Walking a helical minibinder across an anti-anti-sigma factor, one mutant at a time

Our target is an anti-anti-sigma factor from Thermomonospora, and the chain shown may be only one domain of it. Proteins of this family help control transcription by binding anti-sigma factors.

Target sequence: MSELPDFDDGSLRIERTVRPFGLSLAGEIDDLTYPALVSALDRLAAEPEYGDLHLDLSRVGFCDLAGLRAMVGLAERLEAGRRVVLHAPAPPLRTVLHVVGWDDVRGLVVEG

Starting minibinder, 84 residues: MSREEELEIRRAVKMYVAALKELLKQLGDDPTPEEVREAVERFVEAVAGGDPEKRAKLREIAYRLLEGASDEVIEEIFRVVVER

Predicted structure:
Amino acid sequence: MSELPDFDDGSLRIERTVRPFGLSLAGEIDDLTYPALVSALDRLAAEPEYGDLHLDLSRVGFCDLAGLRAMVGLAERLEAGRRVVLHAPAPPLRTVLHVVGWDDVRGLVVEG
Amino acid sequence: MSREEELEIRRAVKMYVAALKELLKQLGDDPTPEEVREAVERFVEAVAGGDPEKRAKLREIAYRLLEGASDEVIEEIFRVVVER
Repeated sequence: MSELPDFDDGSLRIERTVRPFGLSLAGEIDDLTYPALVSALDRLAAEPEYGDLHLDLSRVGFCDLAGLRAMVGLAERLEAGRRVVLHAPAPPLRTVLHVVGWDDVRGLVVEG
Repeated sequence: MSREEELEIRRAVKMYVAALKELLKQLGDDPTPEEVREAVERFVEAVAGGDPEKRAKLREIAYRLLEGASDEVIEEIFRVVVER
């Protein structure tokens, strides 16, 4: 596995993971890093893979509504039976997902 | 509470307000009073949990937001959130 991340501008670091299949995200998801997030999500979704897409949010210090929407939108675009699994979002992110009703979206799972 | 913790909570509160506005937008242009009440209660429950005094304060603030109150409500919500 490469030690180099798929993206790192000092504010957001994005690394491809294999077990589980997905991304590890660290830092800040905001309007400045949003394009990098969307690009990484699109590349992940384009890979020939059968299973769920795992997004590790345990090192994300901040994520705005647009960033959350992008991850939820990925789940909404997946084939039936596949899911986006959000791992360890900070409590404020869990609260936001619940308020907007996005934690009930088919194809989205929040763990940890 | 440290200054860093305060800043993190204020960022969270800004996001909670953005989430409520998004939920209300999902209701469309002319929501029924029941739809509005359900959205407000969803916000209040998520942010204040089971504390009746905090719920009452947040409910009042949420209705003022619906009427176009400014970002001053961010500070009011912050104060409610950090109360013991």

No one has measured anything here: the structures come from computation, and so does every verdict on binding.

The site on the target is mostly helical. Leu65, Pro92, Leu93, Thr95, Val96, His98, Val99, Val100, Trp102, Asp103 and Asp104 lie in helices, while Glu28, Phe62, Cys63, Asp64 and Gly101 lie in loops. It is a largely nonpolar surface with some charge at its edges.

The binder meets it mainly with helix 1. In the model, the binder's Met15 touches the target's Phe62, Asp64, Leu65 and Val96, and its Tyr16 rests against Pro92, Thr95 and Val96. Binder Ala12, Ala19 and Leu23 add smaller nonpolar contacts. Around them, binder Arg11 forms a salt bridge with target Glu28, Glu22 sits against Leu65, Val100 and Trp102, and Gln26 hydrogen-bonds to the backbone of Val100. From helix 2, binder Arg42 hydrogen-bonds to the backbone of His98 and Val99. This design is our first incumbent.

1. The first mutant carries two mutations, p.Met15Asn in helix 1 and p.Arg42Glu in helix 2. It is far less likely to bind, by the model, and the incumbent stays. Met15 had covered the target's Phe62, Leu65 and Val96, and Arg42 had held the backbone of His98 and Val99; now neither new side chain has a dependable position. One mutation shortens a nonpolar side chain into a polar one and the other reverses a charge, so either might be to blame.

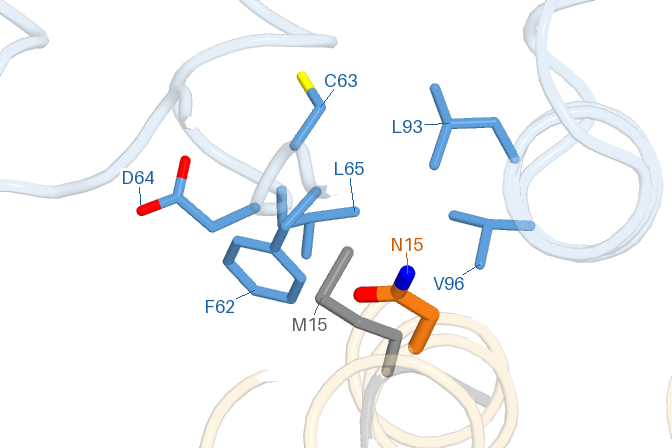
Binder p.Met15Asn, laid onto the earlier design's pose, with the old side chain in gray, the new one in orange and target residues including Phe62, Leu65 and Val96 in blue. The close-ups each come from a single predicted structure, whose polar contacts are dashed; some don't hold up in repeat predictions, and the text doesn't count them.

2. Next comes p.Met15His, alone. It is predicted to be strongly deleterious, and the incumbent is unchanged. Methionine's contacts with the target's Phe62, Asp64, Leu65 and Val96 can no longer be placed with any certainty. Histidine is more polar than methionine, which probably suits this nonpolar patch poorly.

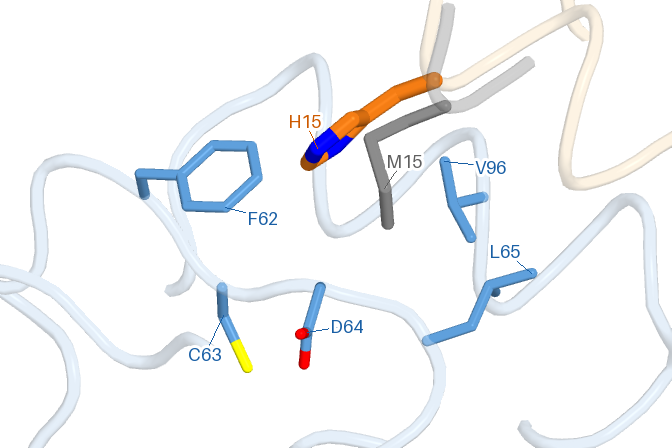
Binder p.Met15His beside the target's Phe62, Cys63, Asp64, Leu65 and Val96.

3. This mutant pairs p.Ala19Val in helix 1 with p.Arg42Tyr in helix 2. Predicted affinity is much lower, so we keep the incumbent. Ala19 had sat against the target's Val96 and Val99, and Arg42 had hydrogen-bonded to the backbone of His98 and Val99; the model now trusts neither arrangement. Valine is bulkier and tyrosine lacks arginine's positive charge, but the pair cannot tell us which change matters.

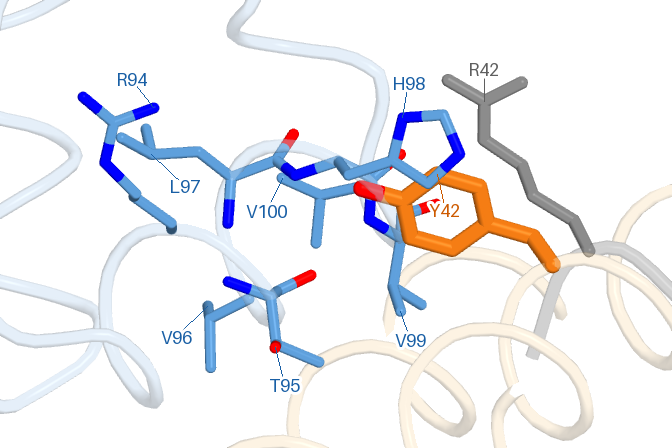
Binder p.Arg42Tyr, laid onto the earlier design's pose, near target residues including Thr95, His98 and Val99.

4. Two mutations near the end of helix 1 follow, p.Leu23Phe and p.Gln26Phe. Together they are expected to hurt badly, and the incumbent holds. Leu23 had touched the target's Val99, while Gln26 had hydrogen-bonded to the backbone of Val100. The binder's placement is now uncertain. Phenylalanine cannot replace glutamine's side-chain hydrogen bond, a plausible part of the loss, though the two mutations remain entangled.

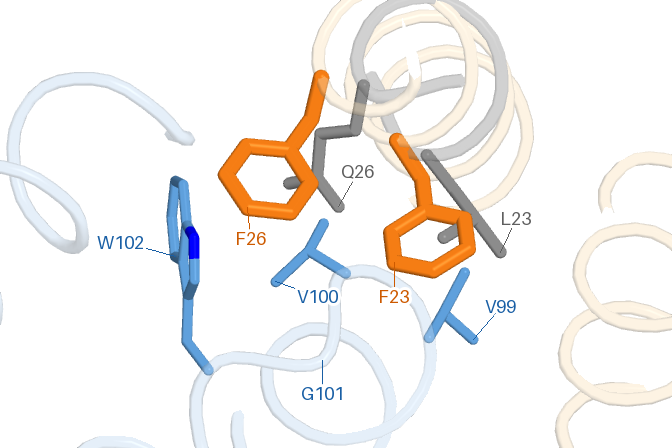
Binder p.Leu23Phe and p.Gln26Phe near the target's Val99, Val100, Gly101 and Trp102.

5. Now p.Tyr16Val, in the middle of helix 1. The model predicts that it greatly destabilizes the complex, and it is not carried forward. Tyrosine had lain against the target's Pro92, Thr95 and Val96, and valine finds no reliable replacement for those contacts. Valine is still nonpolar, so the likelier problem is the loss of a large aromatic side chain.

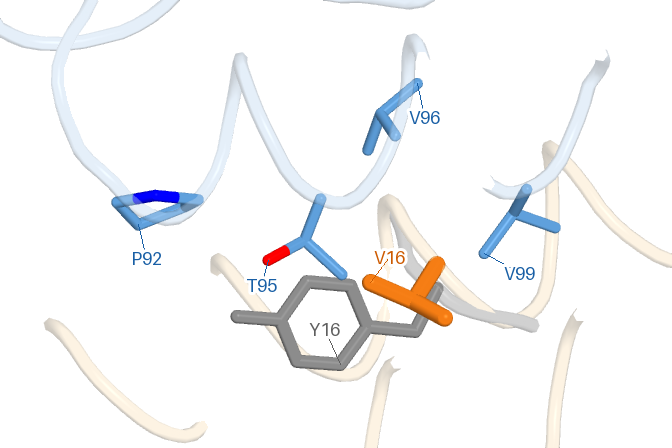
Binder p.Tyr16Val facing the target's Pro92, Thr95, Val96 and Val99.

6. At the same position we try p.Tyr16Ser. By the model, this mutant too is far less likely to bind, and the incumbent remains. Serine is small and polar, so it probably leaves the area by the target's Pro92, Thr95 and Val96 poorly filled. Again, no trustworthy arrangement emerges.

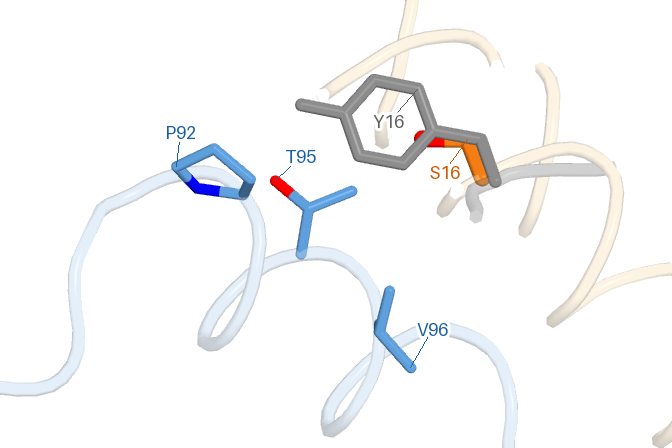
Binder p.Tyr16Ser near the target's Pro92, Thr95 and Val96.

7. Here the neighbors change together: p.Met15Glu and p.Tyr16Gln. The double mutant is predicted to be severely deleterious, and we return to the incumbent. The pair had covered a continuous stretch of the target, from Phe62 and Leu65 to Pro92 and Val96. Now a negative charge and a polar amide stand in for two largely nonpolar side chains, a likely mismatch, although this mutant cannot divide the damage between them.

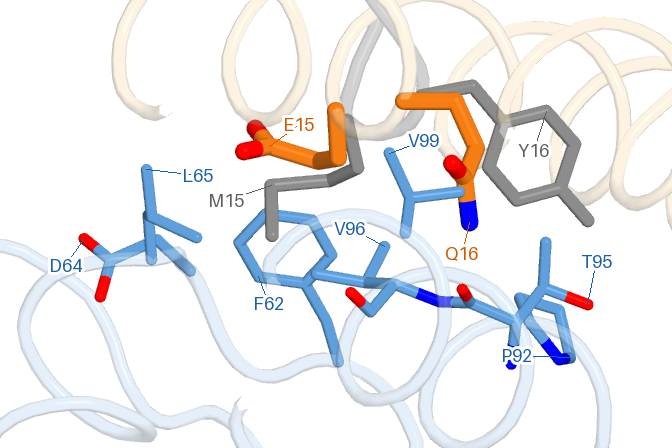
Binder p.Met15Glu and p.Tyr16Gln, laid onto the earlier design's pose, near target residues including Phe62, Leu65, Pro92 and Val96.

8. We move to helix 2 with p.Ala46Gln. Predicted affinity falls sharply, and the incumbent stays in place. The original alanine makes only glancing contact with the target's Thr95, His98 and Val99. With glutamine, the model loses its grip on how the partners fit. The contacts do not explain why so light a touch should matter this much.

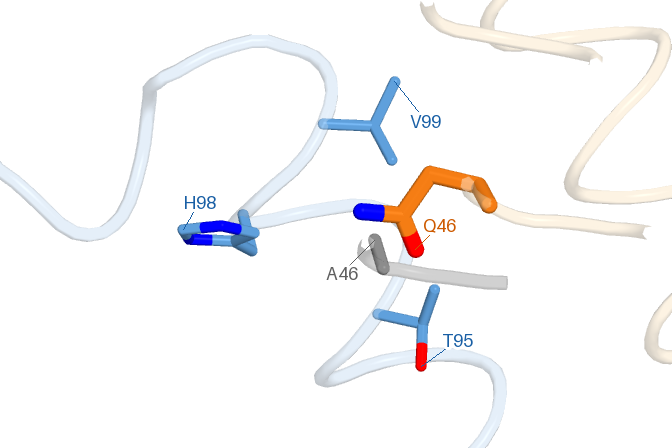
Binder p.Ala46Gln near the target's Thr95, His98 and Val99.

9. This mutant combines p.Glu35Gln and p.Val36Ile, both in helix 2. The model calls it neutral, and it does not displace the incumbent. Neither position has a steady contact with the target before or after. Elsewhere, binder Gln26 loses its hydrogen bond to the backbone of target Val100, yet the overall prediction barely moves. Distance from the target may be why these two swaps matter so little.

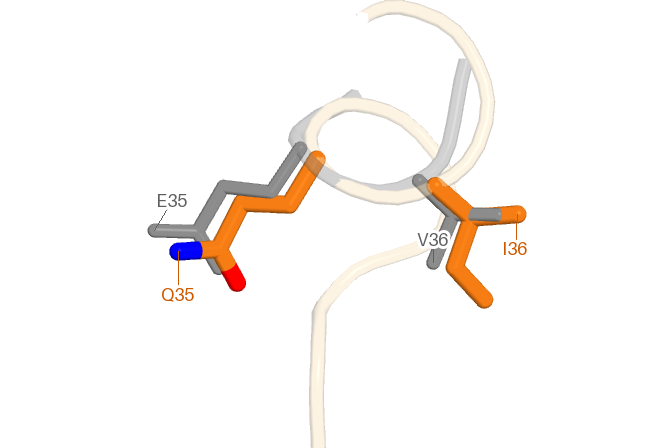
Binder p.Glu35Gln and p.Val36Ile, with no target residue close enough to be drawn.

10. Back in helix 1, the mutation is p.Leu20Lys. It is expected to hurt a great deal, and the incumbent survives. Leu20 only grazes the target's Val99, but its lysine replacement comes with no dependable placement of the binder. A positive charge beside a nonpolar valine is probably unwelcome.

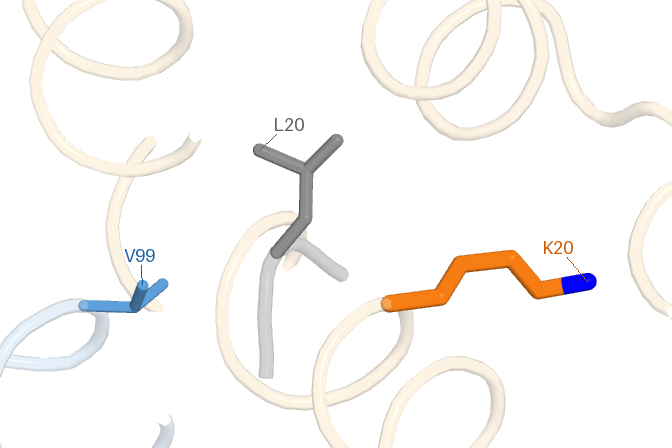
Binder p.Leu20Lys near the target's Val99.

11. We return to Tyr16 with p.Tyr16Gln by itself. It is much less likely to bind, by the model, so nothing is carried forward. This shows that the glutamine is enough to cause a large predicted loss without any change at Met15. Like valine and serine, it lacks the aromatic ring that had rested on the target's Pro92, Thr95 and Val96.

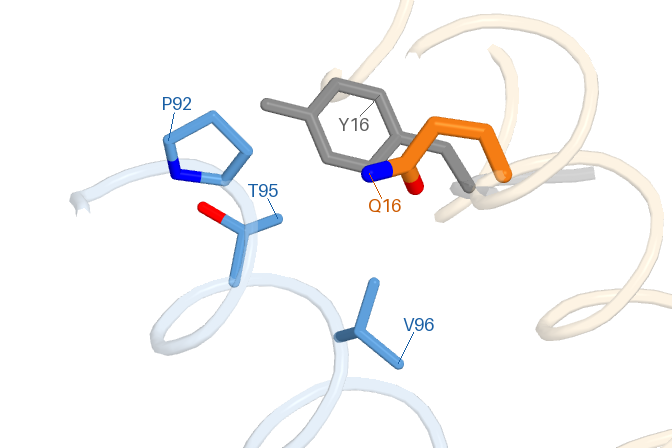
Binder p.Tyr16Gln near the target's Pro92, Thr95 and Val96.

12. Position 46 comes round again, this time as p.Ala46Glu. The predicted effect is neutral, and the incumbent keeps its alanine. Glutamate hydrogen-bonds to the target's His98 and lies against both His98 and Val99, so it gains contacts without a predicted gain in binding. Glutamine is nearly the same size and fared far worse, so bulk alone cannot explain this position.

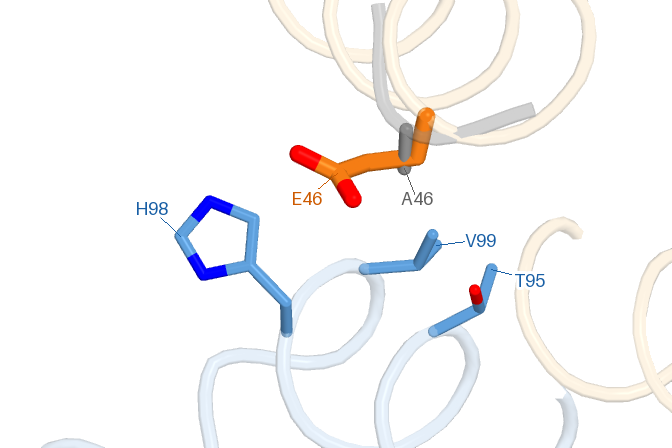
Binder p.Ala46Glu near the target's Thr95, His98 and Val99.

13. At the start of the interface, we test p.Arg11Tyr. It neither helps nor hurts appreciably in the prediction, and the incumbent is retained. The salt bridge to target Glu28 disappears, while tyrosine keeps Phe62, adds Pro92 and hydrogen-bonds to the backbone of Cys63. Nearby, binder Ala18 gains Leu65 as Met15 loses Phe62 and Leu65. Aromatic contact may be making up for the lost charge pairing.

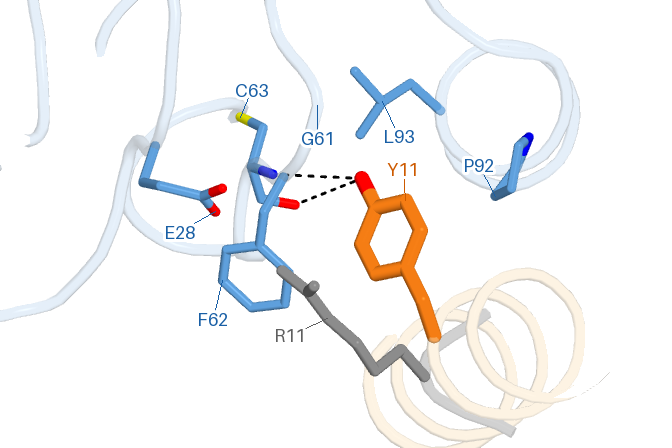
Binder p.Arg11Tyr near target residues including Glu28, Phe62, Cys63 and Pro92.

14. The next mutation is p.Val44Ala, in helix 2. It is predicted to be beneficial, and this mutant becomes the new incumbent. Neither valine nor alanine has a steady contact with the target, so the interface gives no reason for the gain. An effect within the binder itself is possible, but we cannot see it from the contacts.

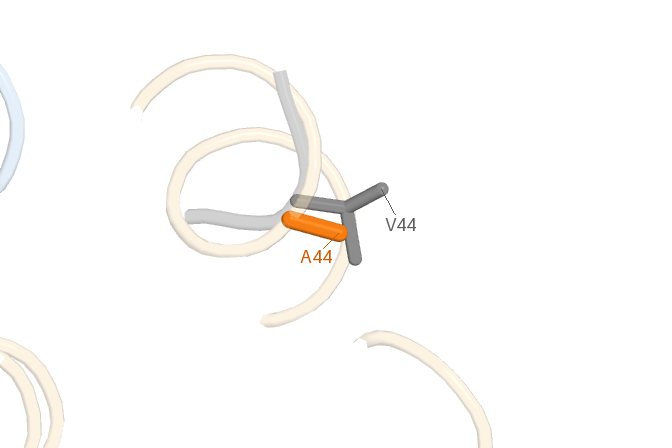
Binder p.Val44Ala, with no target residue close enough to be drawn.

15. On top of Val44Ala we add p.Ala46Gly in helix 2 and p.Ile77Leu in helix 4. Predicted affinity is higher again, and the pair joins the incumbent. Gly46 still only brushes the target's Thr95, His98 and Val99, and residue 77 has no steady contact in either form. The contacts therefore do not account for the improvement, and we cannot say which mutation brings it.

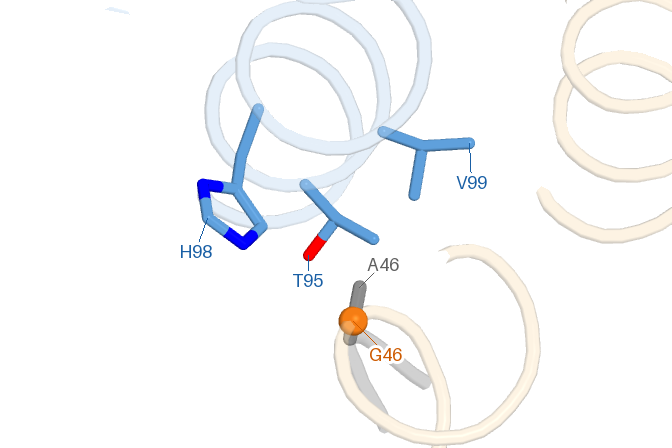
Binder p.Ala46Gly near the target's Thr95, His98 and Val99.

16. From this new incumbent we make p.Glu22Arg in helix 1. It is predicted to destabilize the complex strongly, and it is not kept. Arginine still touches the target's Val100 and Trp102 but loses Leu65, and the binder shifts in its modelled position. The new positive charge also lies close to the target's Arg69, and repulsion between them is a likely contributor.

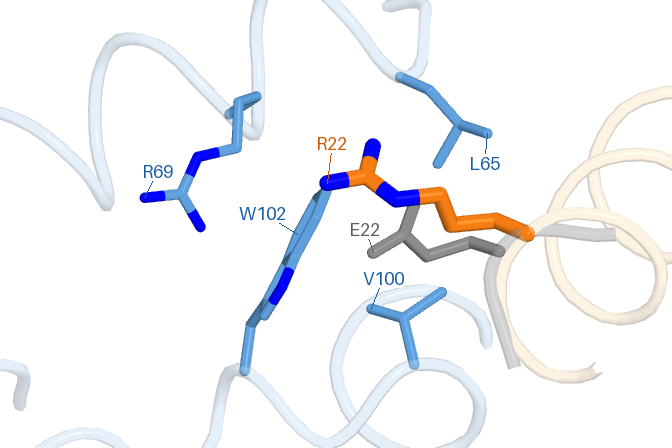
Binder p.Glu22Arg near the target's Leu65, Arg69, Val100 and Trp102.

The overall best is therefore the incumbent from mutant fifteen, carrying Val44Ala, Ala46Gly and Ile77Leu. The model expects it to bind far better than the starting design.

Final minibinder: MSREEELEIRRAVKMYVAALKELLKQLGDDPTPEEVREAVERFAEGVAGGDPEKRAKLREIAYRLLEGASDEVIEELFRVVVER

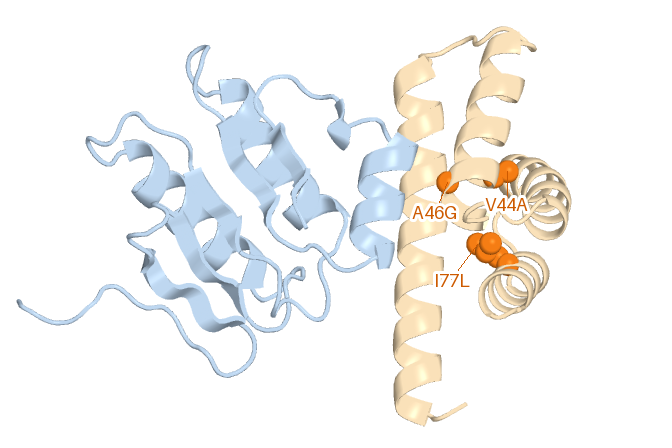
The whole final complex, with the target in pale blue, the binder in pale orange and the side chains that differ from the start as orange spheres.

So what does this target want from a binder? The predictions favor a helix that keeps a large aromatic side chain at 16, against the target's Pro92, Thr95 and Val96: valine, serine and glutamine all do badly there. They favor a flexible nonpolar side chain such as methionine at 15, by Phe62, Leu65 and Val96. Histidine alone is costly, while asparagine and glutamate fail only in company.

Near the target's Arg69, the predictions favor glutamate over arginine at 22. At 20, beside Val99, leucine is better than lysine. Position 11 is more forgiving, since arginine and tyrosine come out alike.

Keeping Arg42 and Gln26, which reach the target's backbone, looks prudent, but both were replaced only alongside other mutations; the same doubt covers Ala19 and Leu23. At 46, glycine appears in the best design and glutamate is tolerated, yet glutamine is best avoided, for reasons the contacts do not reveal.

Finally, look beyond the interface. Val44Ala improves the prediction without touching the target, and Ile77Leu may or may not share in the later gain.